# Replacing residues in an antibody Fv against glutaredoxin

The target was glutaredoxin from Thermodesulfobacteriota.

Target sequence: MQPSDIKLYALSTCSHCRNCKEFLAQCGFEYDCVDVDRLEPGERRQVLEEIKNINPNLSFPTLVIGDKVVIGFKKEEIQEILNSR

Starting Fv, numbered sequentially along each of VH and VL: VH: EVQLLESGGGLVQPGGSLRLSCAASGFTFSDYKMSWVRQAPGKGLEWVSSISSDSGYIYYADSVKGRFTISRDNSKNTLYLQMNSLRAEDTAVYYCARHYLPNSTSGDYGFVWGQGTTVTVSS VL: QAVLTQPASLSASPGASASLTCTLRSGINVDHKFIYWYQQKPGSPPQYLLRYYSDSIKQQGSGVPSRFSGSKDASANAGILLISGLQSEDEADYYCMIYHNSAYVFGGGTKLTVL

Computed backbone of the complex, before any changes:
Amino acid sequence: MQPSDIKLYALSTCSHCRNCKEFLAQCGFEYDCVDVDRLEPGERRQVLEEIKNINPNLSFPTLVIGDKVVIGFKKEEIQEILNSR
Amino acid sequence: EVQLLESGGGLVQPGGSLRLSCAASGFTFSDYKMSWVRQAPGKGLEWVSSISSDSGYIYYADSVKGRFTISRDNSKNTLYLQMNSLRAEDTAVYYCARHYLPNSTSGDYGFVWGQGTTVTVSS
Amino acid sequence: QAVLTQPASLSASPGASASLTCTLRSGINVDHKFIYWYQQKPGSPPQYLLRYYSDSIKQQGSGVPSRFSGSKDASANAGILLISGLQSEDEADYYCMIYHNSAYVFGGGTKLTVL
Repeated sequence: MQPSDIKLYALSTCSHCRNCKEFLAQCGFEYDCVDVDRLEPGERRQVLEEIKNINPNLSFPTLVIGDKVVIGFKKEEIQEILNSR
Repeated sequence: EVQLLESGGGLVQPGGSLRLSCAASGFTFSDYKMSWVRQAPGKGLEWVSSISSDSGYIYYADSVKGRFTISRDNSKNTLYLQMNSLRAEDTAVYYCARHYLPNSTSGDYGFVWGQGTTVTVSS
Repeated sequence: QAVLTQPASLSASPGASASLTCTLRSGINVDHKFIYWYQQKPGSPPQYLLRYYSDSIKQQGSGVPSRFSGSKDASANAGILLISGLQSEDEADYYCMIYHNSAYVFGGGTKLTVL
């Protein structure tokens, strides 16, 4: 039951994003986090295009677990994806 | 008792190839992500590659991409590293490392390390 | 520019405390990382000591004495390994590690001498 990649696209000031980070850490999962609001302008634009391909509304948090995408902090959905492997 | 036993190291010329093996016992090998980590003589630790439990996710350090191939055979409880186009800077002790499982209550969230096998790349 | 920077060496007296730092490169926020710590004695593989995310989310390795503890200094963007009540057996190399961009990254290591 090993997760592959966990990547979290977030805003540093967003409470739902903070709650998602805490949930992943409390469950003991390693994850990469990109605080999009703290990126340099050129890098931010590239990352927003990347996010748009998986979440056209560009809302945060956006969580990628392997080939699955969870839009928003949906605790039960995230837990099911991480447990189902 | 968890055991990881590396083999296949040796002396090889630059441009040569070696295949390392890591035999695992004392745990359910197919549940765990595995890594190779190396340590050049007198130097620090360098992560080389990792492979997920089902081989679905494989990653390499930039220094070895295109030359090294990590694989595993869960039916034999064995991790492999095929090393091609070897260079002098690949000289190191190569450790097999078992990752932790998430949601563990045991507190053991670090790598479990083998004893290492030595690779020397020299003319 | 190294991803993780550790001082090459540190000395402290028996019974004292040692504070080992692991500084993350600008652009990588220590607040979002588990900082893993490993001890390595000559001729031996590394051994897991502990990891630290926050005071409420941290894990000590099995059999690792409580005098080893982790923390963070956010203003320095650093993880910290504190070893109190130093004993001669604590003389070793200490490595920090993080998970970053689907990779595992080690610091260069700190050689701790107990004099």

All structures and binding outcomes were computed predictions, not measurements.

## VL His32 to Asn

Next to the starting design, the VL His32 to Asn candidate was predicted to bind better, and it became the incumbent. In CDR-L1, histidine had rested against target Lys21 and Cys33 and hydrogen-bonded to target Asp35. Asparagine kept these contacts and added a hydrogen bond to the lysine. Its amide can both donate and accept hydrogen bonds, which plausibly suited a site between opposite charges.

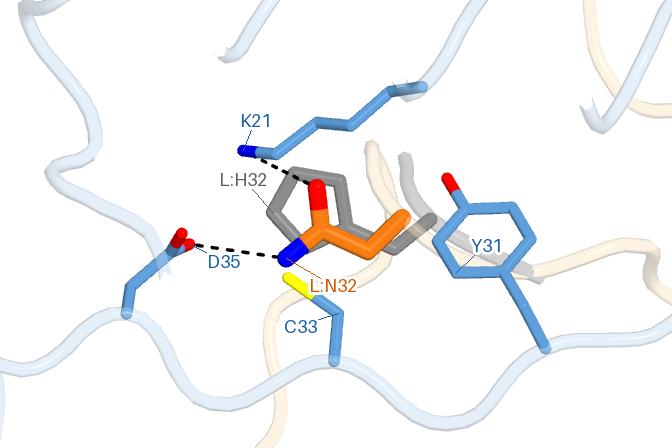
VL His32 (gray) to Asn (orange), with target Lys21, Cys33 and Asp35 (blue). Here and below, any dashes link polar atoms that lie close in one sampled model; the description keeps to bonds found in a majority of the models.

## VH Tyr100 to His and VL Tyr99 to Arg

Modeling suggested that, with VH Tyr100 to His and VL Tyr99 to Arg, the Fv lost affinity, so the incumbent stayed. In CDR-H3, histidine gave up tyrosine's hydrogen bond to the target Gly28 backbone and its packing against target Glu30. In CDR-L3, arginine formed salt bridges with target Asp5 and Asp32 but left target Tyr31, while VL Lys33 lost its own bridge to target Asp32. The new charge pairs apparently did not repay these losses.

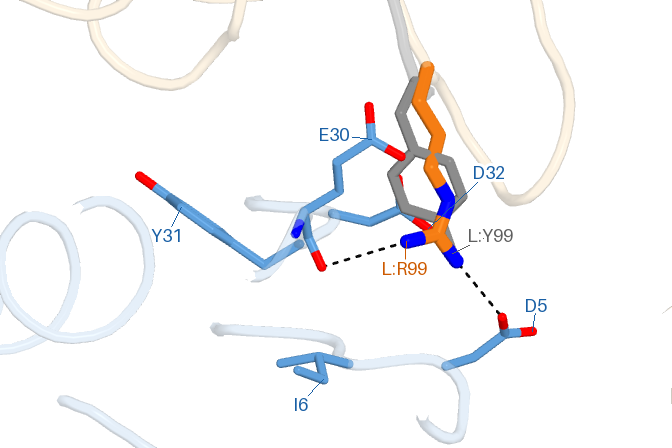
VL Tyr99 to Arg, with target Asp5, Glu30, Tyr31 and Asp32.

## VH Asp54 to Met, VH Tyr59 to Arg and VL Ser102 to Asp

Combining VH Asp54 to Met, VH Tyr59 to Arg and VL Ser102 to Asp led to a predicted affinity loss, and none was kept. In CDR-H2, position 54 had no stable contact either way, while Arg59 replaced tyrosine's hydrogen bond and packing at target Asp5 with a salt bridge. VL Ser102 had also hydrogen-bonded to that aspartate. Its replacement put negative charge near target Asp5 and Asp32, making repulsion a plausible but unisolated cause.

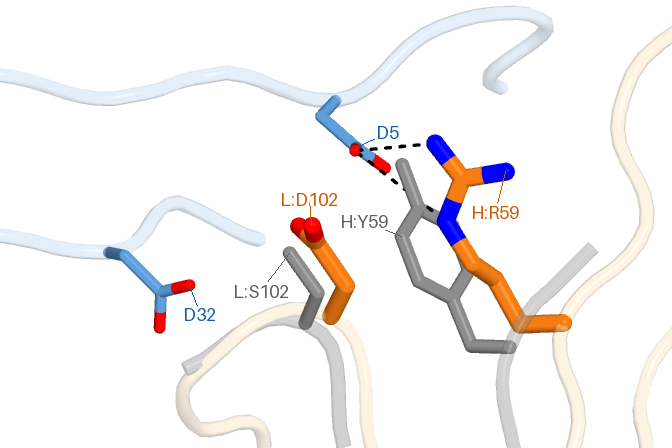
VL Ser102 to Asp and VH Tyr59 to Arg, with target Asp5 and Asp32.

## VH Leu101 to Val, VH Phe111 to Met and VL Asn32 to Asp

With VH Leu101 to Val, VH Phe111 to Met and VL Asn32 to Asp, predicted affinity rose above the incumbent's, and all three were carried forward. In CDR-H3, valine settled against target Met1, which leucine had only grazed, while position 111 made no lasting contact. VL Asp32 formed a salt bridge with target Lys21 but faced the like charge of target Asp35. No single replacement could be credited.

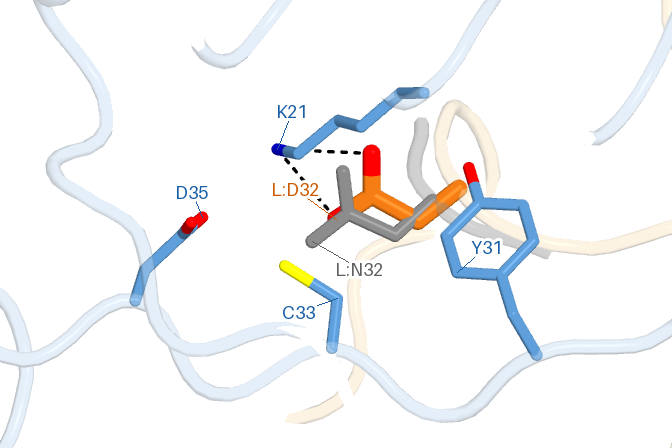
VL Asn32 to Asp, with target Lys21 and Asp35.

## VH Asp31 to Gln, VL Lys33 to Tyr and VL Asn101 to Tyr

The candidate carrying VH Asp31 to Gln, VL Lys33 to Tyr and VL Asn101 to Tyr was predicted to bind far more loosely than the incumbent and was dropped. VL Tyr33 lost lysine's salt bridge to target Asp32, perhaps the main cost. VL Tyr101 retained a hydrogen bond to that aspartate through its backbone, and VH Gln31 lost only glancing contacts with target Met1 and Gln2.

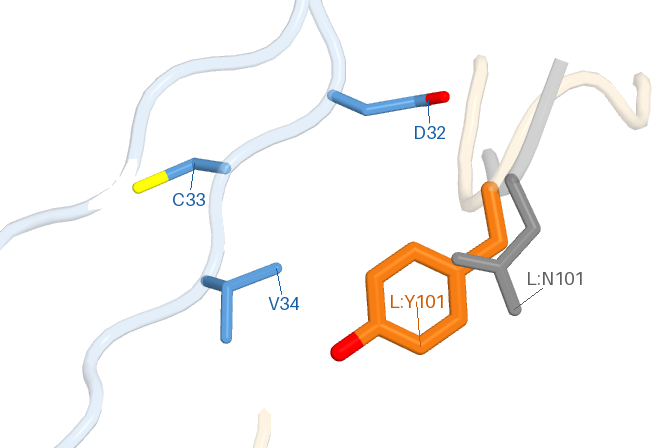
VL Asn101 to Tyr, with target Asp32, Cys33 and Val34.

## VH Tyr59 to Asn and VL Ser102 to Phe

The candidate with VH Tyr59 to Asn and VL Ser102 to Phe showed essentially unchanged predicted binding, leaving the incumbent in place. Asparagine preserved the hydrogen bond to target Asp5. Phenylalanine exchanged serine's hydrogen bonds for packing against target Asp5, Ile6, Lys7 and Asp32, so added surface contact may have offset the lost polar bonds.

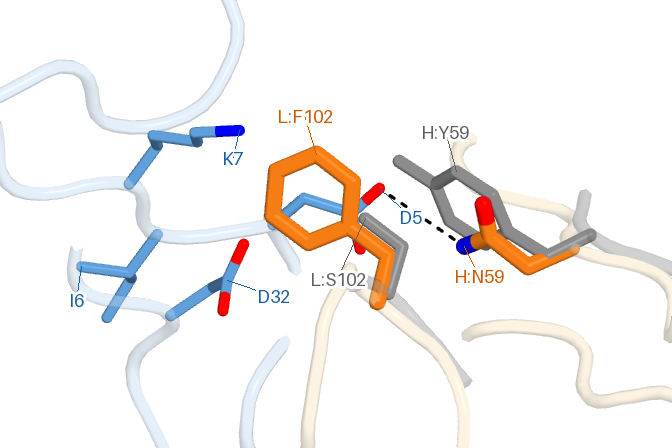
VL Ser102 to Phe and VH Tyr59 to Asn, with target Asp5, Ile6, Lys7 and Asp32.

## VH Lys33 to Arg, VH Pro102 to Gly and VL Asp32 to Asn

Next to the incumbent, the candidate with VH Lys33 to Arg, VH Pro102 to Gly and VL Asp32 to Asn was predicted to bind worse and was set aside. Lysine had packed against target Gln2 and proline against target Phe29, but their successors only brushed the surface. VL Asn32 recovered its hydrogen bonds to target Lys21 and Asp35, so the looser VH packing seemed the likelier cause.

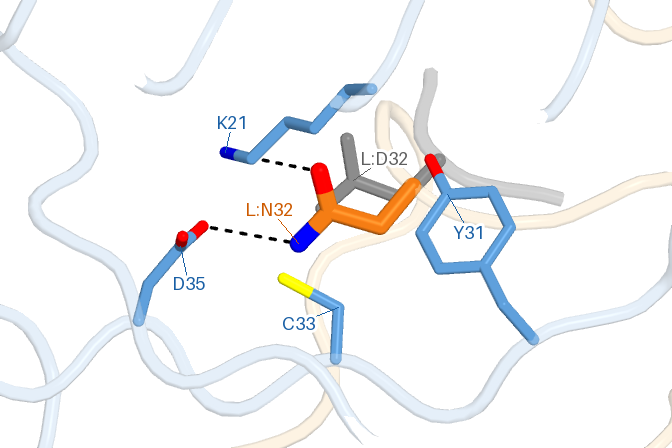
VL Asp32 to Asn, with target Lys21, Cys33 and Asp35.

## VL Asp32 to Asn and VL Phe34 to Met

Modeling suggested that, with VL Asp32 to Asn and VL Phe34 to Met, the Fv gained affinity, making this the new incumbent. Asparagine traded the salt bridge for hydrogen bonds to target Lys21 and Asp35, removing a close pair of like charges. Methionine lay against target Ala25, as phenylalanine had.

Elsewhere, VH Lys33 gained a salt bridge to target Glu30 as VH Tyr100 and VL Tyr36 lost contacts with it. VH Tyr57 also hydrogen-bonded to target Arg85, and VH Pro102 reached target Gly28. The benefit may have come partly from this wider rearrangement.

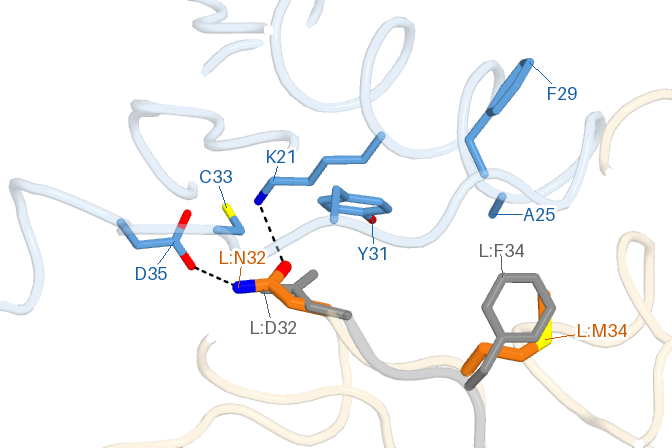
VL Asp32 to Asn and VL Phe34 to Met, with target Lys21, Ala25 and Asp35.

## VH Asp31 to Trp

VH Asp31 to Trp gave roughly equal predicted affinity and was not adopted. This CDR-H1 aspartate had only skimmed target Met1, and tryptophan found no stable partner, suggesting that the position lay too far out for extra bulk to help.

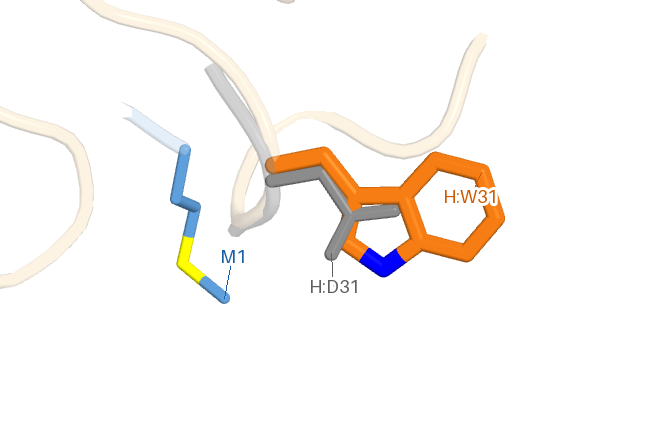
VH Asp31 to Trp, with target Met1.

## VL Asn101 to His

With VL Asn101 to His, predicted affinity stayed about level, and the incumbent remained. Both residues hydrogen-bonded to target Asp32 through the CDR-L3 backbone, which probably explained why exchanging the side chain mattered little.

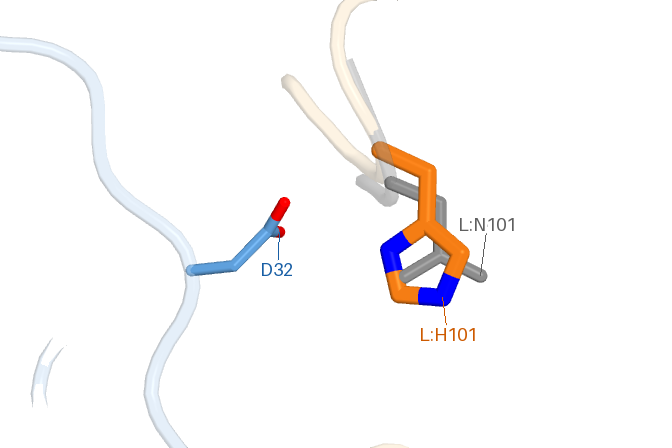
VL Asn101 to His, with target Asp32.

## VH Pro102 to Gly, VL Asn32 to Asp and VL Tyr99 to Arg

Together, VH Pro102 to Gly, VL Asn32 to Asp and VL Tyr99 to Arg were predicted to loosen binding greatly and were discarded. Proline had packed against target Gly28 and Phe29, asparagine had bonded to target Lys21 and Asp35, and tyrosine had covered target Glu30 and Tyr31. The candidate could not be placed reliably on the target, so no new contacts could explain the loss.

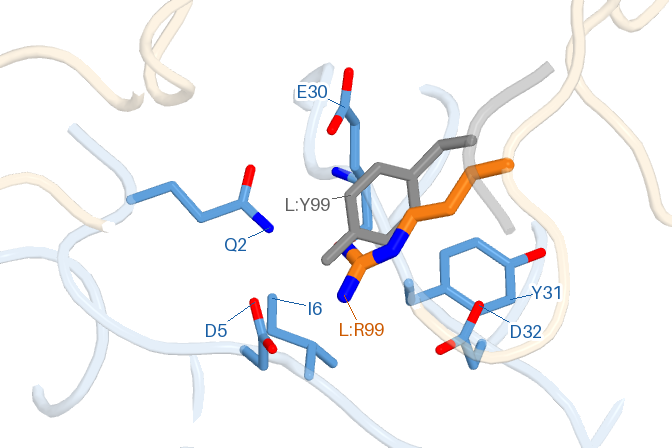
VL Tyr99 to Arg, with target Asp5, Glu30, Tyr31 and Asp32.

## VH Pro102 to Gly

The candidate with VH Pro102 to Gly alone showed sharply reduced predicted binding and was not kept. Packing against target Gly28 and Phe29 faded, VH Tyr100 lost its hydrogen bond to target Gly28, and VH Asn103 exchanged packing against target Cys27 for a bond to target Asn83. Proline's rigid ring probably both supplied contact surface and held CDR-H3 in shape, which flexible glycine could not do.

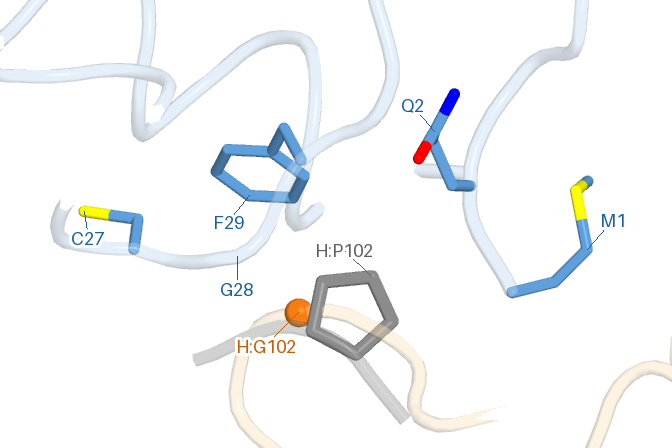
VH Pro102 to Gly, with target Cys27, Gly28 and Phe29.

## VH Lys33 to Tyr and VH Ser53 to Ile

Next to the incumbent, the candidate with VH Lys33 to Tyr and VH Ser53 to Ile was predicted to bind far worse and was dropped. Tyrosine lay along target Met1, Gln2 and Pro3 but forfeited the salt bridge to target Glu30. VL Tyr104 also lost hold of that glutamate, although VL Tyr36 engaged it. VH position 53 made no stable contact either way, so disruption around the glutamate seemed the likelier cause.

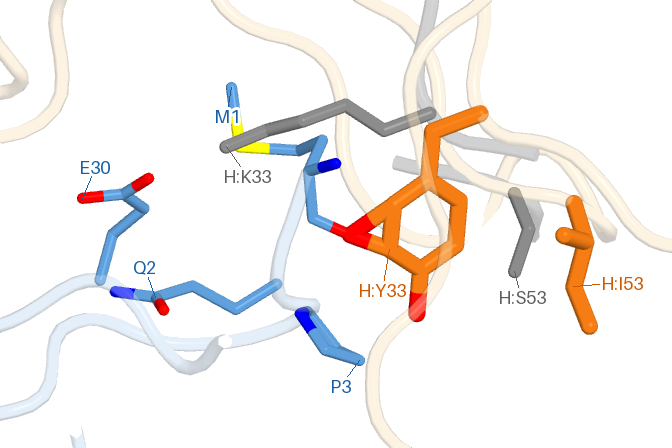
VH Lys33 to Tyr and VH Ser53 to Ile, with target Met1, Gln2, Pro3 and Glu30.

## VL Asn32 to His

Modeling suggested that, on reverting VL Asn32 to His, the Fv lost much affinity, so asparagine stayed. Histidine still bonded to target Asp35 but merely rested against target Lys21, and VH Tyr57 lost contacts with target Pro3 and Arg85. This echoed the first candidate, suggesting that an amide bonding to both charged neighbors fitted better than the ring.

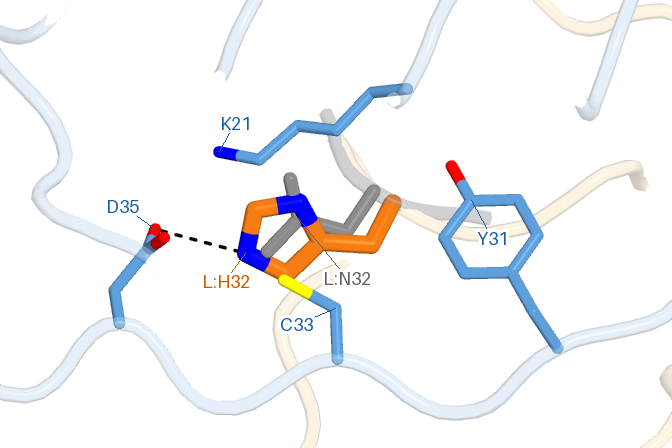
VL Asn32 to His, with target Lys21, Cys33 and Asp35.

## VL Tyr99 to Arg

VL Tyr99 to Arg alone brought a large predicted affinity loss, and the incumbent stood. Arginine gained a salt bridge to target Asp5 and still touched target Glu30, but no longer packed against target Tyr31. Even amid acidic residues, the flat aromatic ring appeared to be worth more than a complementary charge, which is costly to strip of water.

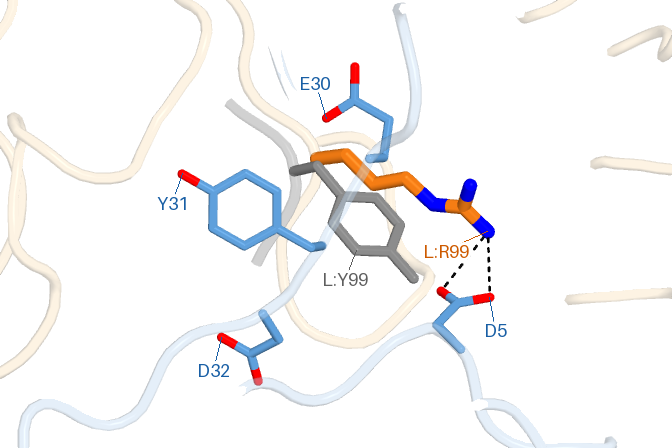
VL Tyr99 to Arg, with target Asp5, Glu30 and Tyr31.

## VH Tyr100 to His

With VH Tyr100 to His alone, predicted affinity stayed close to the incumbent's, and tyrosine was retained. Histidine, also a polar aromatic, kept the hydrogen bond to the target Gly28 backbone and shifted its packing to target Glu30. The second candidate's loss therefore probably came mainly from VL Arg99, although the surrounding sequence had since changed.

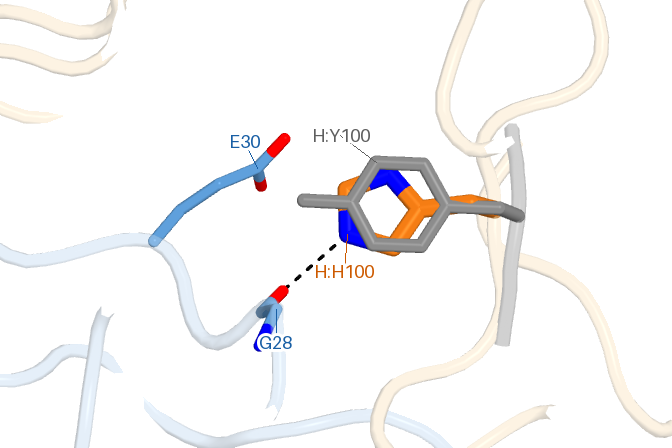
VH Tyr100 to His, with target Gly28 and Glu30.

## VH Tyr57 to Glu and VL Arg51 to Thr

The candidate pairing VH Tyr57 to Glu with VL Arg51 to Thr was predicted to bind far more loosely and was discarded. The CDR-H2 tyrosine had packed against target Pro3 and Ser4 and hydrogen-bonded to target Ser4 and Arg85, whereas the framework arginine had only grazed the target. Losing tyrosine was a plausible cause, but the replacements were not separated and the modeled complex was too uncertain to interpret.

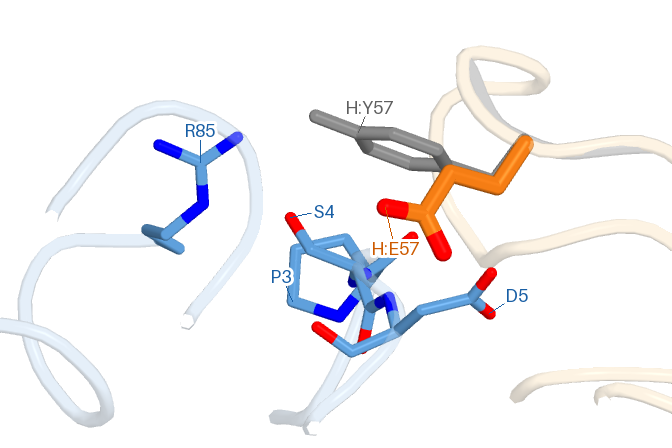
VH Tyr57 to Glu, laid onto the incumbent's pose, with target Pro3, Ser4, Asp5 and Arg85.

## The final design

The best design carried VH Leu101 to Val, VH Phe111 to Met, VL His32 to Asn and VL Phe34 to Met. It was predicted to bind far better than the start, with a confidently modeled interface.

Final sequence: VH: EVQLLESGGGLVQPGGSLRLSCAASGFTFSDYKMSWVRQAPGKGLEWVSSISSDSGYIYYADSVKGRFTISRDNSKNTLYLQMNSLRAEDTAVYYCARHYVPNSTSGDYGMVWGQGTTVTVSS VL: QAVLTQPASLSASPGASASLTCTLRSGINVDNKMIYWYQQKPGSPPQYLLRYYSDSIKQQGSGVPSRFSGSKDASANAGILLISGLQSEDEADYYCMIYHNSAYVFGGGTKLTVL

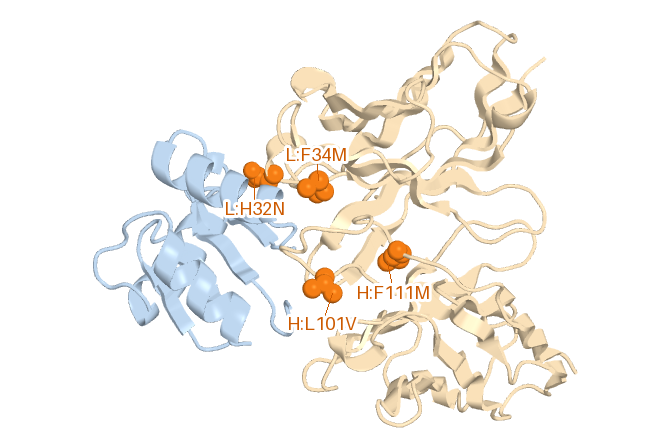
The final complex, with the target pale blue, the Fv pale orange and the replaced side chains as orange spheres.

## What this target wants from a binder

The predictions most clearly favored three features, each tested alone: asparagine at VL 32 between target Lys21 and Asp35, rigid proline at VH 102 against target Gly28 and Phe29, and aromatic tyrosine at VL 99 over target Glu30 and Tyr31.

Combined replacements gave less direct support to lysines at VH 33 and VL 33, paired with target Glu30 and Asp32 respectively, and to tyrosine at VH 57. Hydrophobic VH Val101 and VL Met34 accompanied gains but were never isolated. Histidine was tolerated at VH 100 and VL 101, tryptophan at VH 31, and VH Asn59 together with VL Phe102.

The predictions disfavored histidine at VL 32, glycine at VH 102, arginine at VL 99 and, less certainly, an acid at VL 102. Overall, they favored preserving loop rigidity, aromatic packing and the lysine salt bridges over adding charge pairs at their expense.